# Reading a nanobody interface with SOUL heme-binding protein

The starting design is a 118-residue nanobody directed at SOUL heme-binding protein from Otomorpha.

Target sequence: MLKALGQVLFTGLQVPKYTTAESKGKDYEIRTYEAATWVSVTLKGTQGDAVMKEGFGKLFKYIQGENDKKVKVDMTAPVTCRIEPGAGPASESSFTVSFFIPQEHQADPPTPSSPGAGH

Starting design: EVQLQESGGGLVQAGGSLRLSCAASGSSFSGLIIGWYRQAPGKQREVVAVILPGGGAFYVDSVKGRFTISRDNAKNTVYLQMNSLKPEDTAVYYCNVLYGLGVRPPEWGKGTLVTVSS

In silico complex, binder last:
């Protein structure tokens, strides 16, 4: 249990709590996030920039009030993108873009109104 | 690690324009998602605009059509062009990183004050 290490705090965007499970220098890091709810949208496509723009846009509308509670939700970090290679024609992949839902909304998160978004 | 510095604020009359700059040092902006935020006196800090590495831009409704976020990766700088300014736009403006490989979001900087007189 590394509570003292987890208190290296940012005075910035809210970030989900995590521990570092594995690190290989500057190449990558594996993080274990505490159980929490994220809001996500899944899209199919072949061009990551276009898919990221569409996915981010839907999540941005969600945090600006396009949700069942009509409330603004604070922006957090990080934004994640999970890519699953498709077996379909034209090599389409499935992209899941997610925002961490800030702590003040974790107990009862607003439900997205945008098609394809959910928590 | 990336360090950000905001500049370009000032006093302007309603209807006027200002351009804010968010300059990075220590690492490249390419690959980062950068946001502009503002905090008016007595209010919570709120997002204003976000720009993706590919140039996709997003705005809150209160500034849509008046503000333009842009990036110049060669200069490691993100801009916020603010036109048709209103007294309600008076705030300290900040930039920060939402996402980047190997990059932790930095602490909020001092920001740059924008005052819009009526």
């Amino acid at each position: 249990m590394l509570k003292a290490l987890g208190q290296v705090l940012f005075t910035g965007l809210q970030v989900p709590k995590y521990t570092t499970a594995e690190s290989k220098g500057k190449d990558y890091e594996i993080r274990t996030y505490e159980a929490a709810t994220w809001v996500s949208v899944t899209l199919k496509g072949t061009q990551g920039d276009a898919v990221m723009k569409e996915g981010f846009g839907k999540l941005f509308k969600y945090i600006q009030g396009e949700n069942d509670k009509k409330v603004k939700v604070d922006m957090t970090a990080p934004v994640t993108c999970r890519i699953e290679p498709g077996a379909g024609p034209a090599s389409e992949s499935s992209f899941t873009v997610s925002f961490f839902i800030p702590q003040e909304h974790q107990a009862d998160p607003p439900t997205p109104s945008s098609p394809g978004a959910g928590h | 690690e990336v360090q950000l510095q905001e500049s370009g604020g000032g006093l302007v009359q309603a209807g006027g324009s200002l351009r804010l700059s968010c300059a990075a040092s220590g690492s490249s902006f390419s690959g980062l998602i950068i946001g502009w935020y503002r905090q008016a006196p007595g209010k919570q800090r709120e997002v204003v605009a976000v720009i993706l590495p590919g140039g996709g831009a997003f705005y809150v409704d209160s500034v849509k059509g008046r503000f333009t976020i842009s990036r110049d990766n060669a200069k490691n700088t993100v801009y916020l062009q603010m036109n048709s300014l209103k007294p309600e736009d008076t705030a300290v403006y900040y930039c920060n990183v939402l996402y980047g490989l190997g990059v932790r979001p930095p602490e909020w900087g001092k920001g740059t004050l924008v005052t819009v007189s009526s």

Numbering is sequential along each chain, not by an antibody scheme. All structures and outcomes here are unverified predictions, computed rather than measured.

The binder's Ile33, Val47, Val50, Leu52, Phe58 and Val60 lie against a helical stretch of the target, from Met52 to Gln64, that presents Phe56 and Phe60. Binder Tyr37, Leu98 and Trp108 meet the target loop around Leu13, and Leu98 also reaches target Met75.

Every mutation is in the binder. Each design is made from and compared with the best so far, the working design, which changes only where stated.

## 1. Positions 59, 98 and 104

Does p.Tyr59Thr/p.Leu98Ile/p.Arg104Gly leave the binder's affinity intact?

Prediction: Yes, affinity is essentially intact.

In CDR3, Ile98 keeps target Met75 but loses Leu13, and Gly104 gives up a faint contact with target Tyr18. Position 59 still only grazes the target. Together, these losses seem affordable.

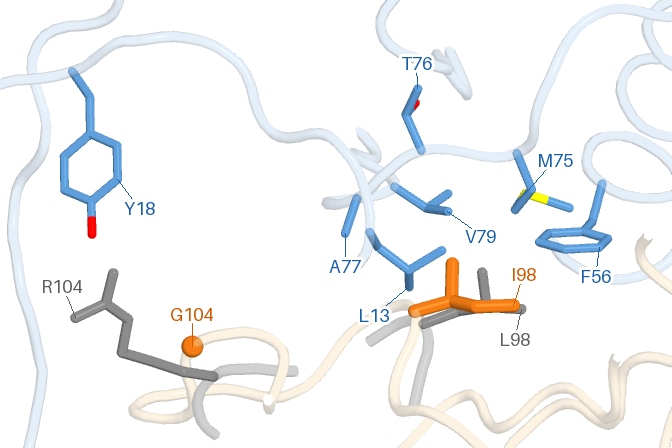
p.Leu98Ile/p.Arg104Gly near target Leu13, Tyr18 and Met75, with old side chains gray, new ones orange and target residues blue. Here and below, any dashes link polar atoms that lie close in one sampled model; the discussion ignores those that don't recur across predictions.

## 2. Position 56

Does p.Gly56Ser weaken or strengthen association with the target?

Prediction: It does neither.

This CDR2 serine rests against target Lys53, which glycine only brushed. Other contacts come and go, with no clear net benefit.

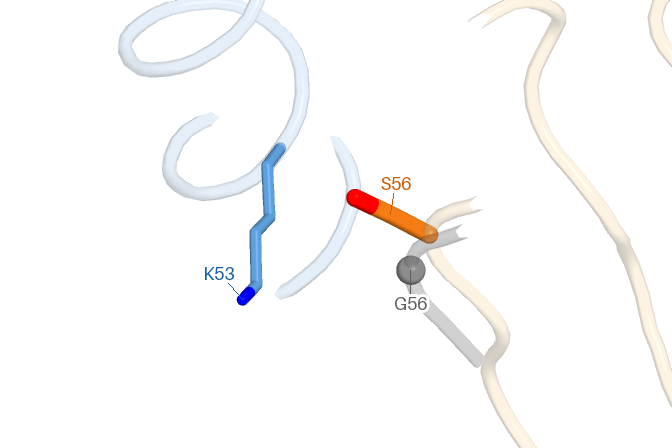
p.Gly56Ser beside target Lys53.

## 3. Positions 58 and 99

Does p.Phe58Trp/p.Tyr99Ser weaken the interaction?

Prediction: Yes, it weakens it.

Trp58 covers the same helical patch as phenylalanine, while Ser99 gains packing on target Pro78 and a hydrogen bond to the Val79 backbone. Binder Ile33 loses target Phe56. The larger ring may fit less well, but the contacts do not explain the decline.

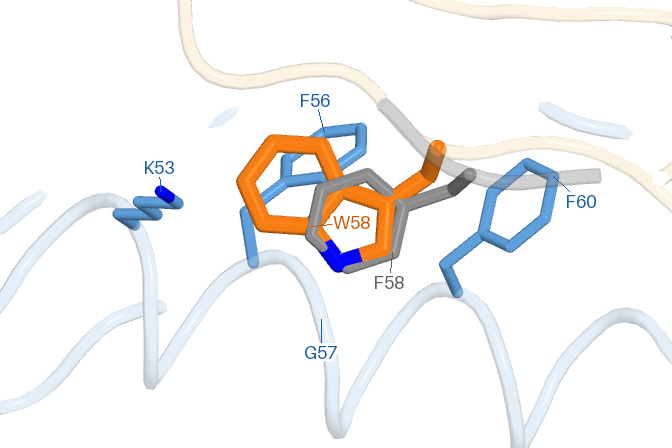
p.Phe58Trp against target Lys53, Phe56, Gly57 and Phe60.

## 4. Position 99

Would p.Tyr99Gly be preferred over the working design?

Prediction: Yes, it binds better and becomes the working design.

Tyrosine only skimmed target Pro78 and Val79. With glycine, binder Ile33 moves from target Phe56 to Val79, Val47 reaches target Met75, and Asn96 meets target Leu13, although Tyr37 and Trp108 give up contacts. Removing an underused ring may let CDR3 settle differently.

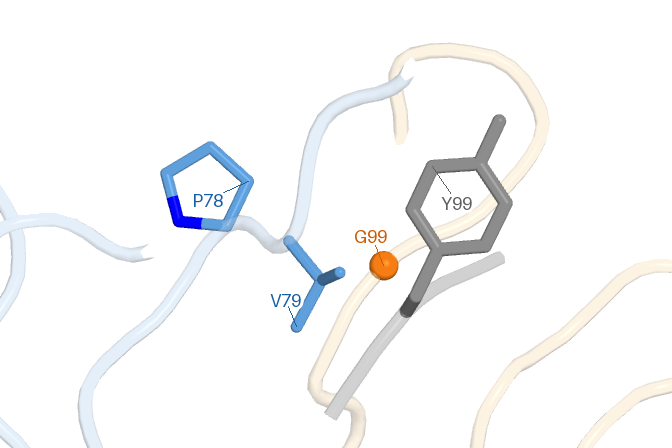
p.Tyr99Gly near target Pro78 and Val79.

## 5. Positions 52 and 103

Does affinity survive p.Leu52Asn/p.Val103Gly?

Prediction: No, it drops sharply.

Leu52 in CDR2 packed against target Met52, Lys53 and Phe56, which polar asparagine hardly reaches. Gly103 loses only a glancing contact with target Arg31. Lost hydrophobic packing is the likelier cause, though the mutations are not separated.

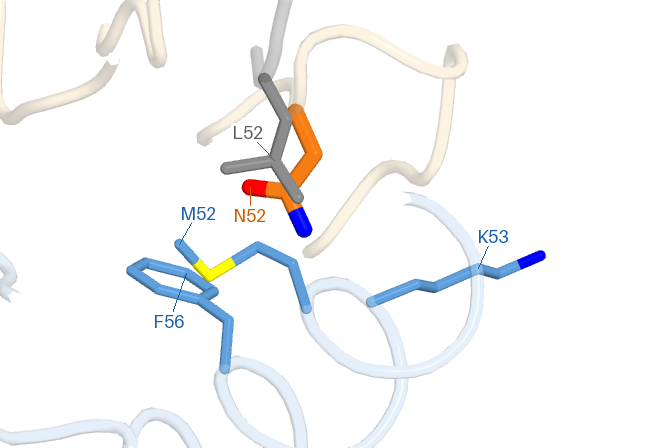
p.Leu52Asn facing target Met52, Lys53 and Phe56.

## 6. Positions 33, 96 and 105

Does p.Ile33Leu/p.Asn96His/p.Pro105Asn loosen or tighten the association?

Prediction: Neither, to any clear extent.

Leu33 in CDR1 adds target Phe56 while keeping Val79, and His96 stays on target Leu13. Asn105 abandons proline's packing on target Leu13, Val15 and Ala77. Gain and loss may cancel.

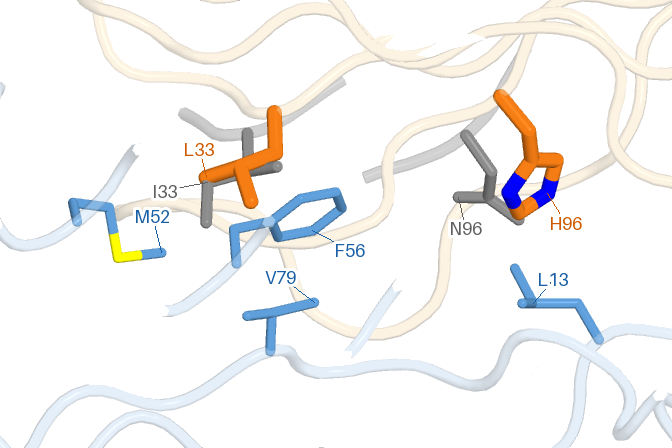
p.Ile33Leu/p.Asn96His near target Leu13, Phe56 and Val79.

## 7. Positions 58 and 59

Does p.Phe58Leu/p.Tyr59Leu weaken the interaction?

Prediction: Yes, the interaction is weaker.

Leu58 keeps target Phe56 and Phe60 but loses Lys53 and Gly57, while position 59 remains marginal. A flat aromatic ring probably covers this helix better than a smaller, branched side chain.

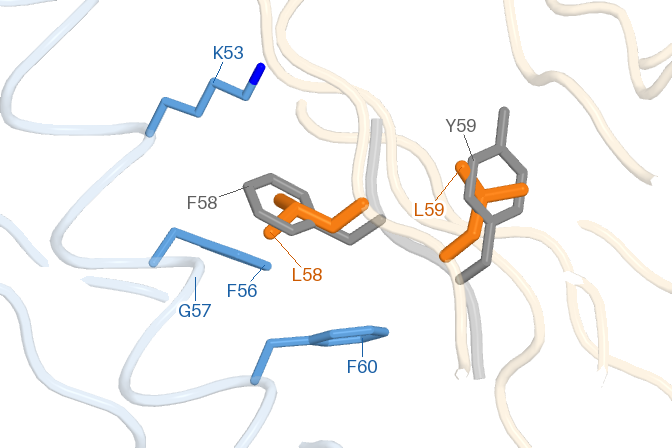
p.Phe58Leu/p.Tyr59Leu beside target Lys53, Phe56, Gly57 and Phe60.

## 8. Positions 97 and 98

Would p.Val97Ile/p.Leu98Asn be the preferred binder?

Prediction: Yes, it binds better, and both mutations carry forward.

Asn98 preserves leucine's packing on target Met75 and its backbone pairing with Val79, and adds a hydrogen bond to the target Thr76 backbone. Ile97 remains peripheral, while binder Tyr37 gains target Leu13 and Met75. An amide plausibly suits this exposed loop backbone, though neither mutation is tested alone.

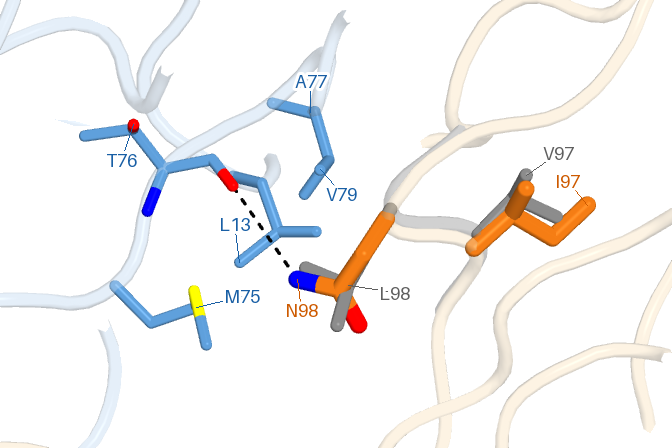
p.Val97Ile/p.Leu98Asn near target Leu13, Met75, Thr76 and Val79.

## 9. Positions 59, 103 and 104

Does p.Tyr59Phe/p.Val103Thr/p.Arg104Pro leave affinity unchanged?

Prediction: No, affinity increases, and this becomes the working design.

Arg104 had hydrogen bonds to target Tyr18 and Thr20 and a salt bridge to Glu29, but sat near the positive Arg31. Pro104 packs on Tyr18 instead, and the binder's Gly102 backbone now hydrogen-bonds to Arg31. Phe59 and Thr103 touch the target only lightly. Relieved repulsion and a stiffer loop could both contribute.

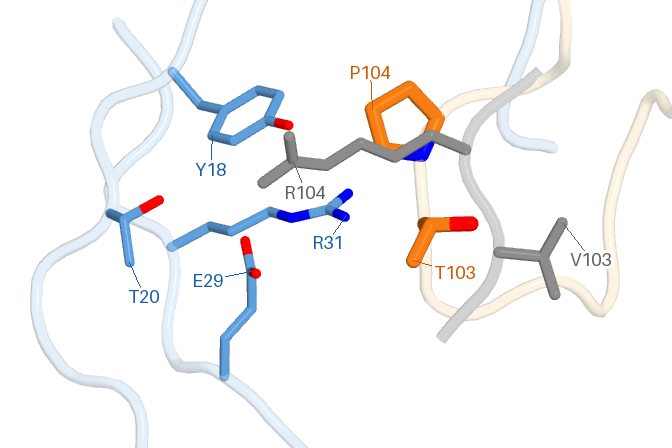
p.Val103Thr/p.Arg104Pro near target Tyr18, Thr20, Glu29 and Arg31.

## 10. Position 33

Does p.Ile33Trp weaken or strengthen the association?

Prediction: It weakens it greatly.

Tryptophan reaches target Met52 and Phe56 as well as Val79. However, binder Leu52 loses Met52, and Asn98 loses both target Met75 and its bond to Thr76. The bulky ring appears to displace its neighbors, so touching more residues need not help.

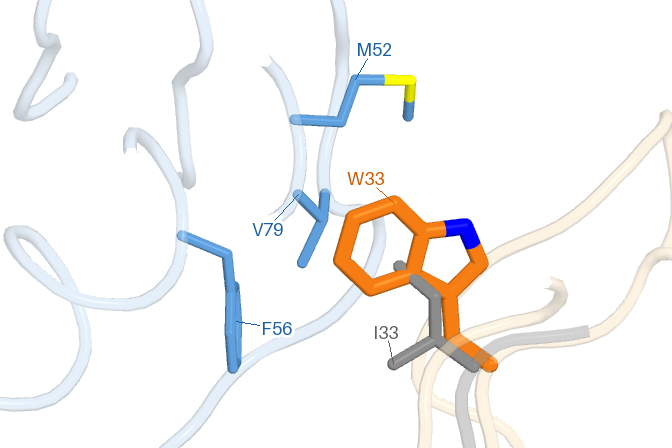
p.Ile33Trp among target Met52, Phe56 and Val79.

## 11. Positions 31, 34 and 56

Does p.Gly31Ser/p.Ile34Leu/p.Gly56Ser weaken the interaction?

Prediction: No, it is essentially unaffected.

Neither CDR1 position has a lasting target contact, before or after. Ser56 picks up target Lys53 as binder Leu52 lets go of it, apparently an even trade.

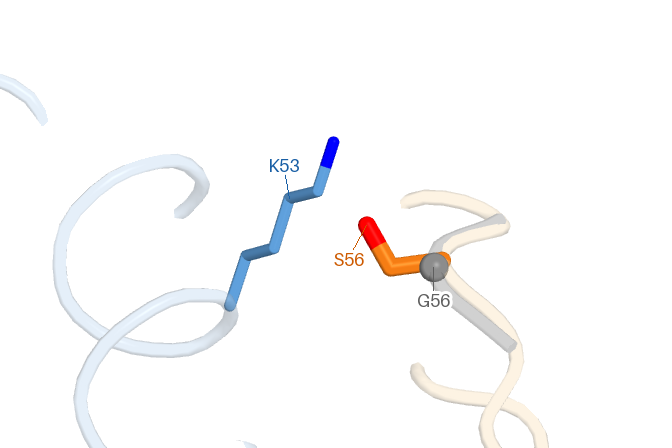
p.Gly56Ser next to target Lys53.

## 12. Positions 28, 34 and 56

Would p.Ser28Asn/p.Ile34Leu/p.Gly56Ser be preferred over the working design?

Prediction: No, neither binds clearly better.

Positions 28 and 34 stay off the target, and target Lys53 again passes from binder Leu52 to Ser56.

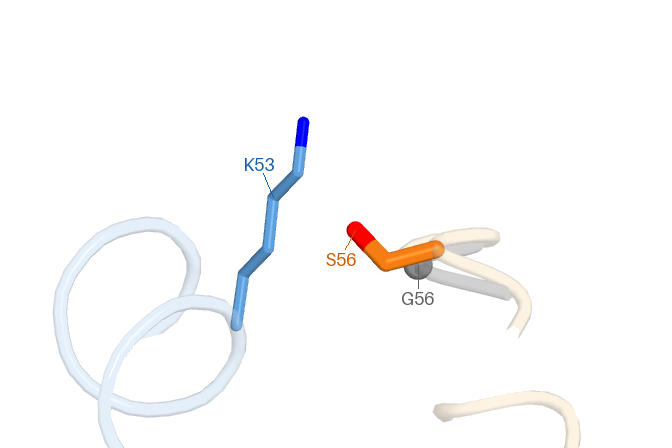
p.Gly56Ser and nearby target Lys53.

## 13. Positions 52, 59 and 102

Does p.Leu52His/p.Phe59Lys/p.Gly102Tyr preserve affinity?

Prediction: No, affinity falls steeply.

His52 loses target Met52, and Tyr102 trades the backbone bond to target Arg31 for packing on Asp27. Lys59 stays marginal, while binder Ile33 and Asn98 also lose contacts. With both CDR2 and CDR3 disturbed, no single mutation can be blamed.

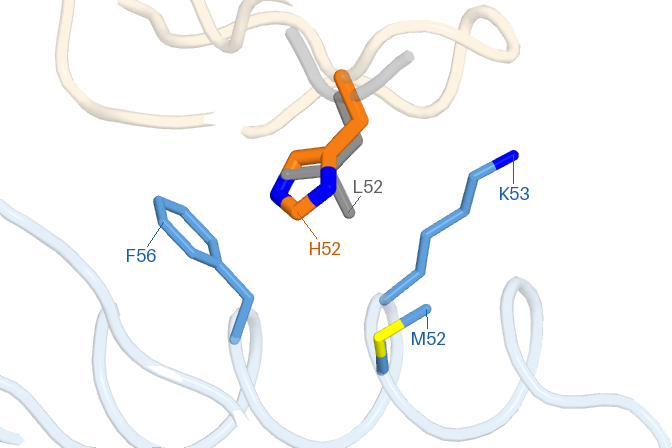
p.Leu52His facing target Met52, Lys53 and Phe56.

## 14. Position 56

Does p.Gly56Ser alone weaken or strengthen the current working design's association?

Prediction: It does neither.

Ser56 takes over target Lys53 from binder Leu52. Serine seems to redistribute packing here without adding to it.

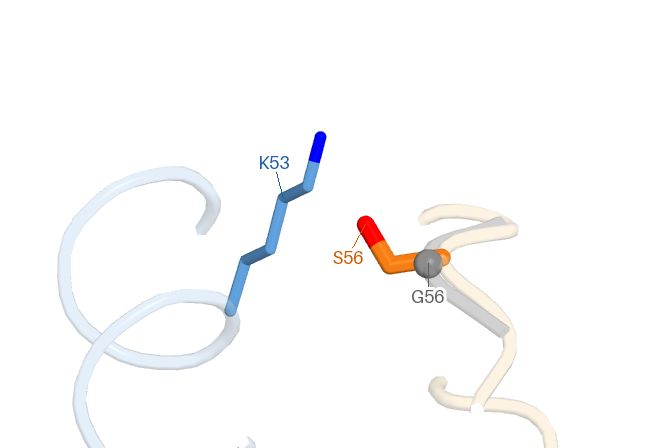
p.Gly56Ser alongside target Lys53.

## 15. Positions 28 and 34

Does p.Ser28Asn/p.Ile34Leu weaken the interaction?

Prediction: Yes, it does.

Neither residue engages the target, yet binder Asn98 loses target Met75. An indirect effect is possible, but the same pair was tolerated alongside Ser56, and the cause is unclear.

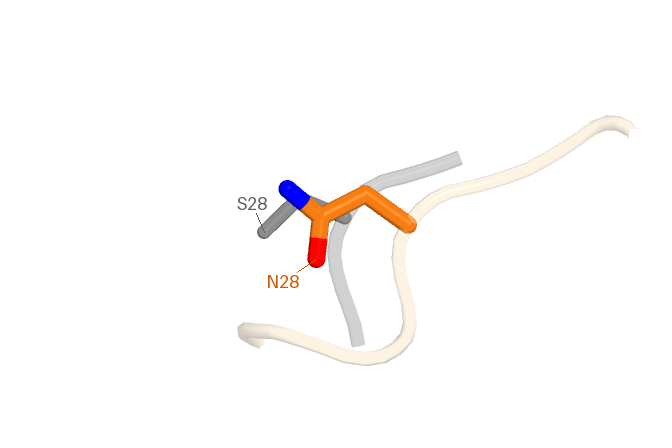
p.Ser28Asn, with no target residue close enough to draw.

## 16. Positions 52 and 59

Would p.Leu52Met/p.Phe59Met be favored for engaging the target?

Prediction: No, the working design binds better.

Methionine at binder position 52 keeps leucine's partners, target Met52, Lys53 and Phe56, and position 59 still just grazes target Phe60. The contacts leave the decline unexplained, although methionine's flexibility may carry a cost.

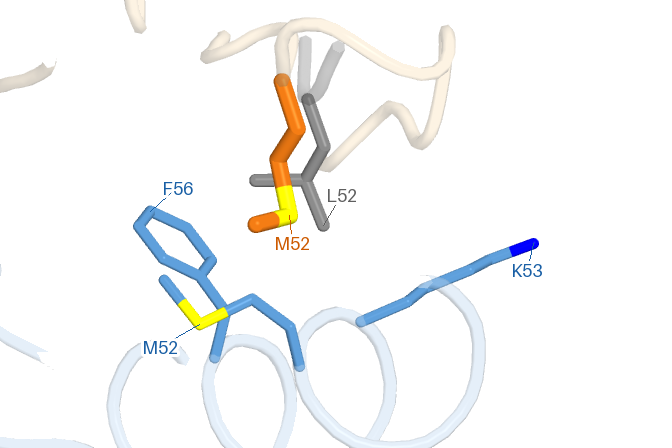
p.Leu52Met against target Met52, Lys53 and Phe56.

## 17. Position 28

Does p.Ser28Asn leave affinity intact?

Prediction: Yes, it is about the same.

One small polar residue replaces another in CDR1, and neither holds any contact with the target.

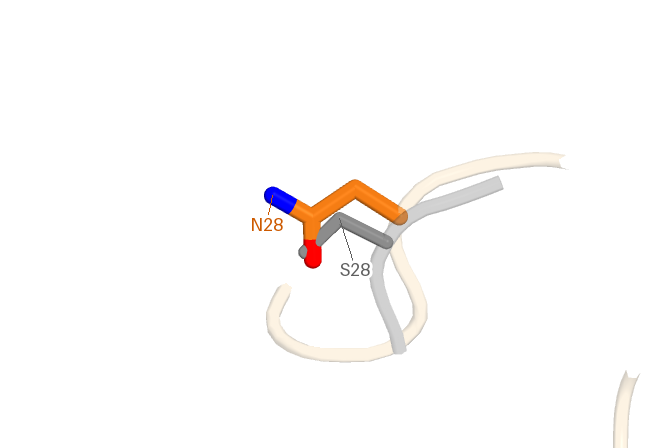
p.Ser28Asn, with no target residue near enough to show.

## 18. Positions 52, 58 and 102

Does p.Leu52Pro/p.Phe58Leu/p.Gly102Leu weaken or strengthen the association?

Prediction: It weakens it greatly.

Pro52 retains only a faint touch on target Phe56, and Leu58 loses target Lys53. Leu102 keeps the bond to target Arg31 and adds Tyr28, but binder Asn98 loses its bond to target Thr76. Thinner packing on the helix probably accounts for much of the drop.

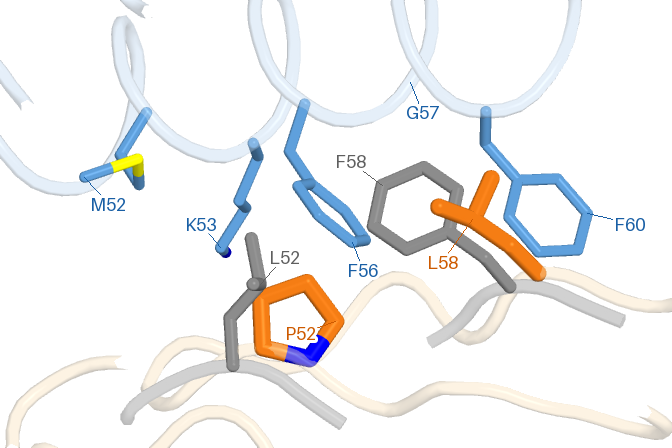
p.Leu52Pro/p.Phe58Leu along target Met52, Lys53, Phe56, Gly57 and Phe60.

## What the target wants

The best design carries p.Tyr59Phe/p.Val97Ile/p.Leu98Asn/p.Tyr99Gly/p.Val103Thr/p.Arg104Pro. It is predicted to bind far better than the starting design, with a confidently modelled interface.

Final design: EVQLQESGGGLVQAGGSLRLSCAASGSSFSGLIIGWYRQAPGKQREVVAVILPGGGAFFVDSVKGRFTISRDNAKNTVYLQMNSLKPEDTAVYYCNINGGLGTPPPEWGKGTLVTVSS

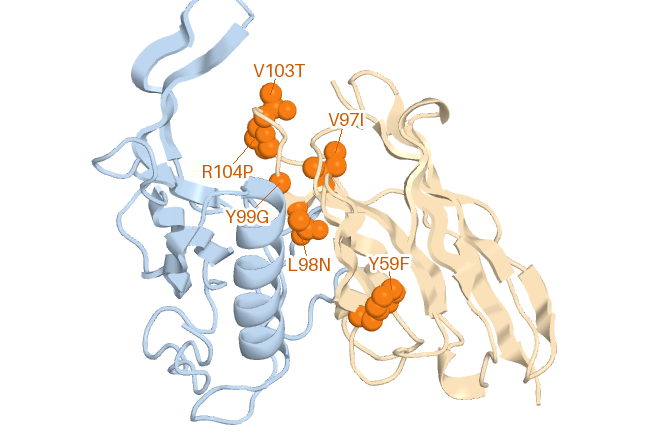
The final complex, with the target pale blue, the binder pale orange and side chains that differ from the start as orange spheres.

The predictions favor hydrophobic cover for the target's helical patch around Phe56 and Phe60, led by binder Leu52 and Phe58 and supported by Val47 and Val50. Every design replacing Leu52 or Phe58 fares worse, though each includes other mutations. Position 33 suits a medium aliphatic side chain against target Val79.

In CDR3, they favor glycine at 99, and the combinations that place Asn98 by the target Thr76 backbone and Pro104 on target Tyr18, with the Gly102 backbone meeting target Arg31. Binder Tyr37, Asn96, Pro105 and Trp108 surround target Leu13.

The predictions argue against tryptophan at 33 and, less directly, against polar residues or proline at 52, a smaller side chain at 58, and positive charge near target Arg31. Serine at 56 and asparagine at 28 offer no predicted gain.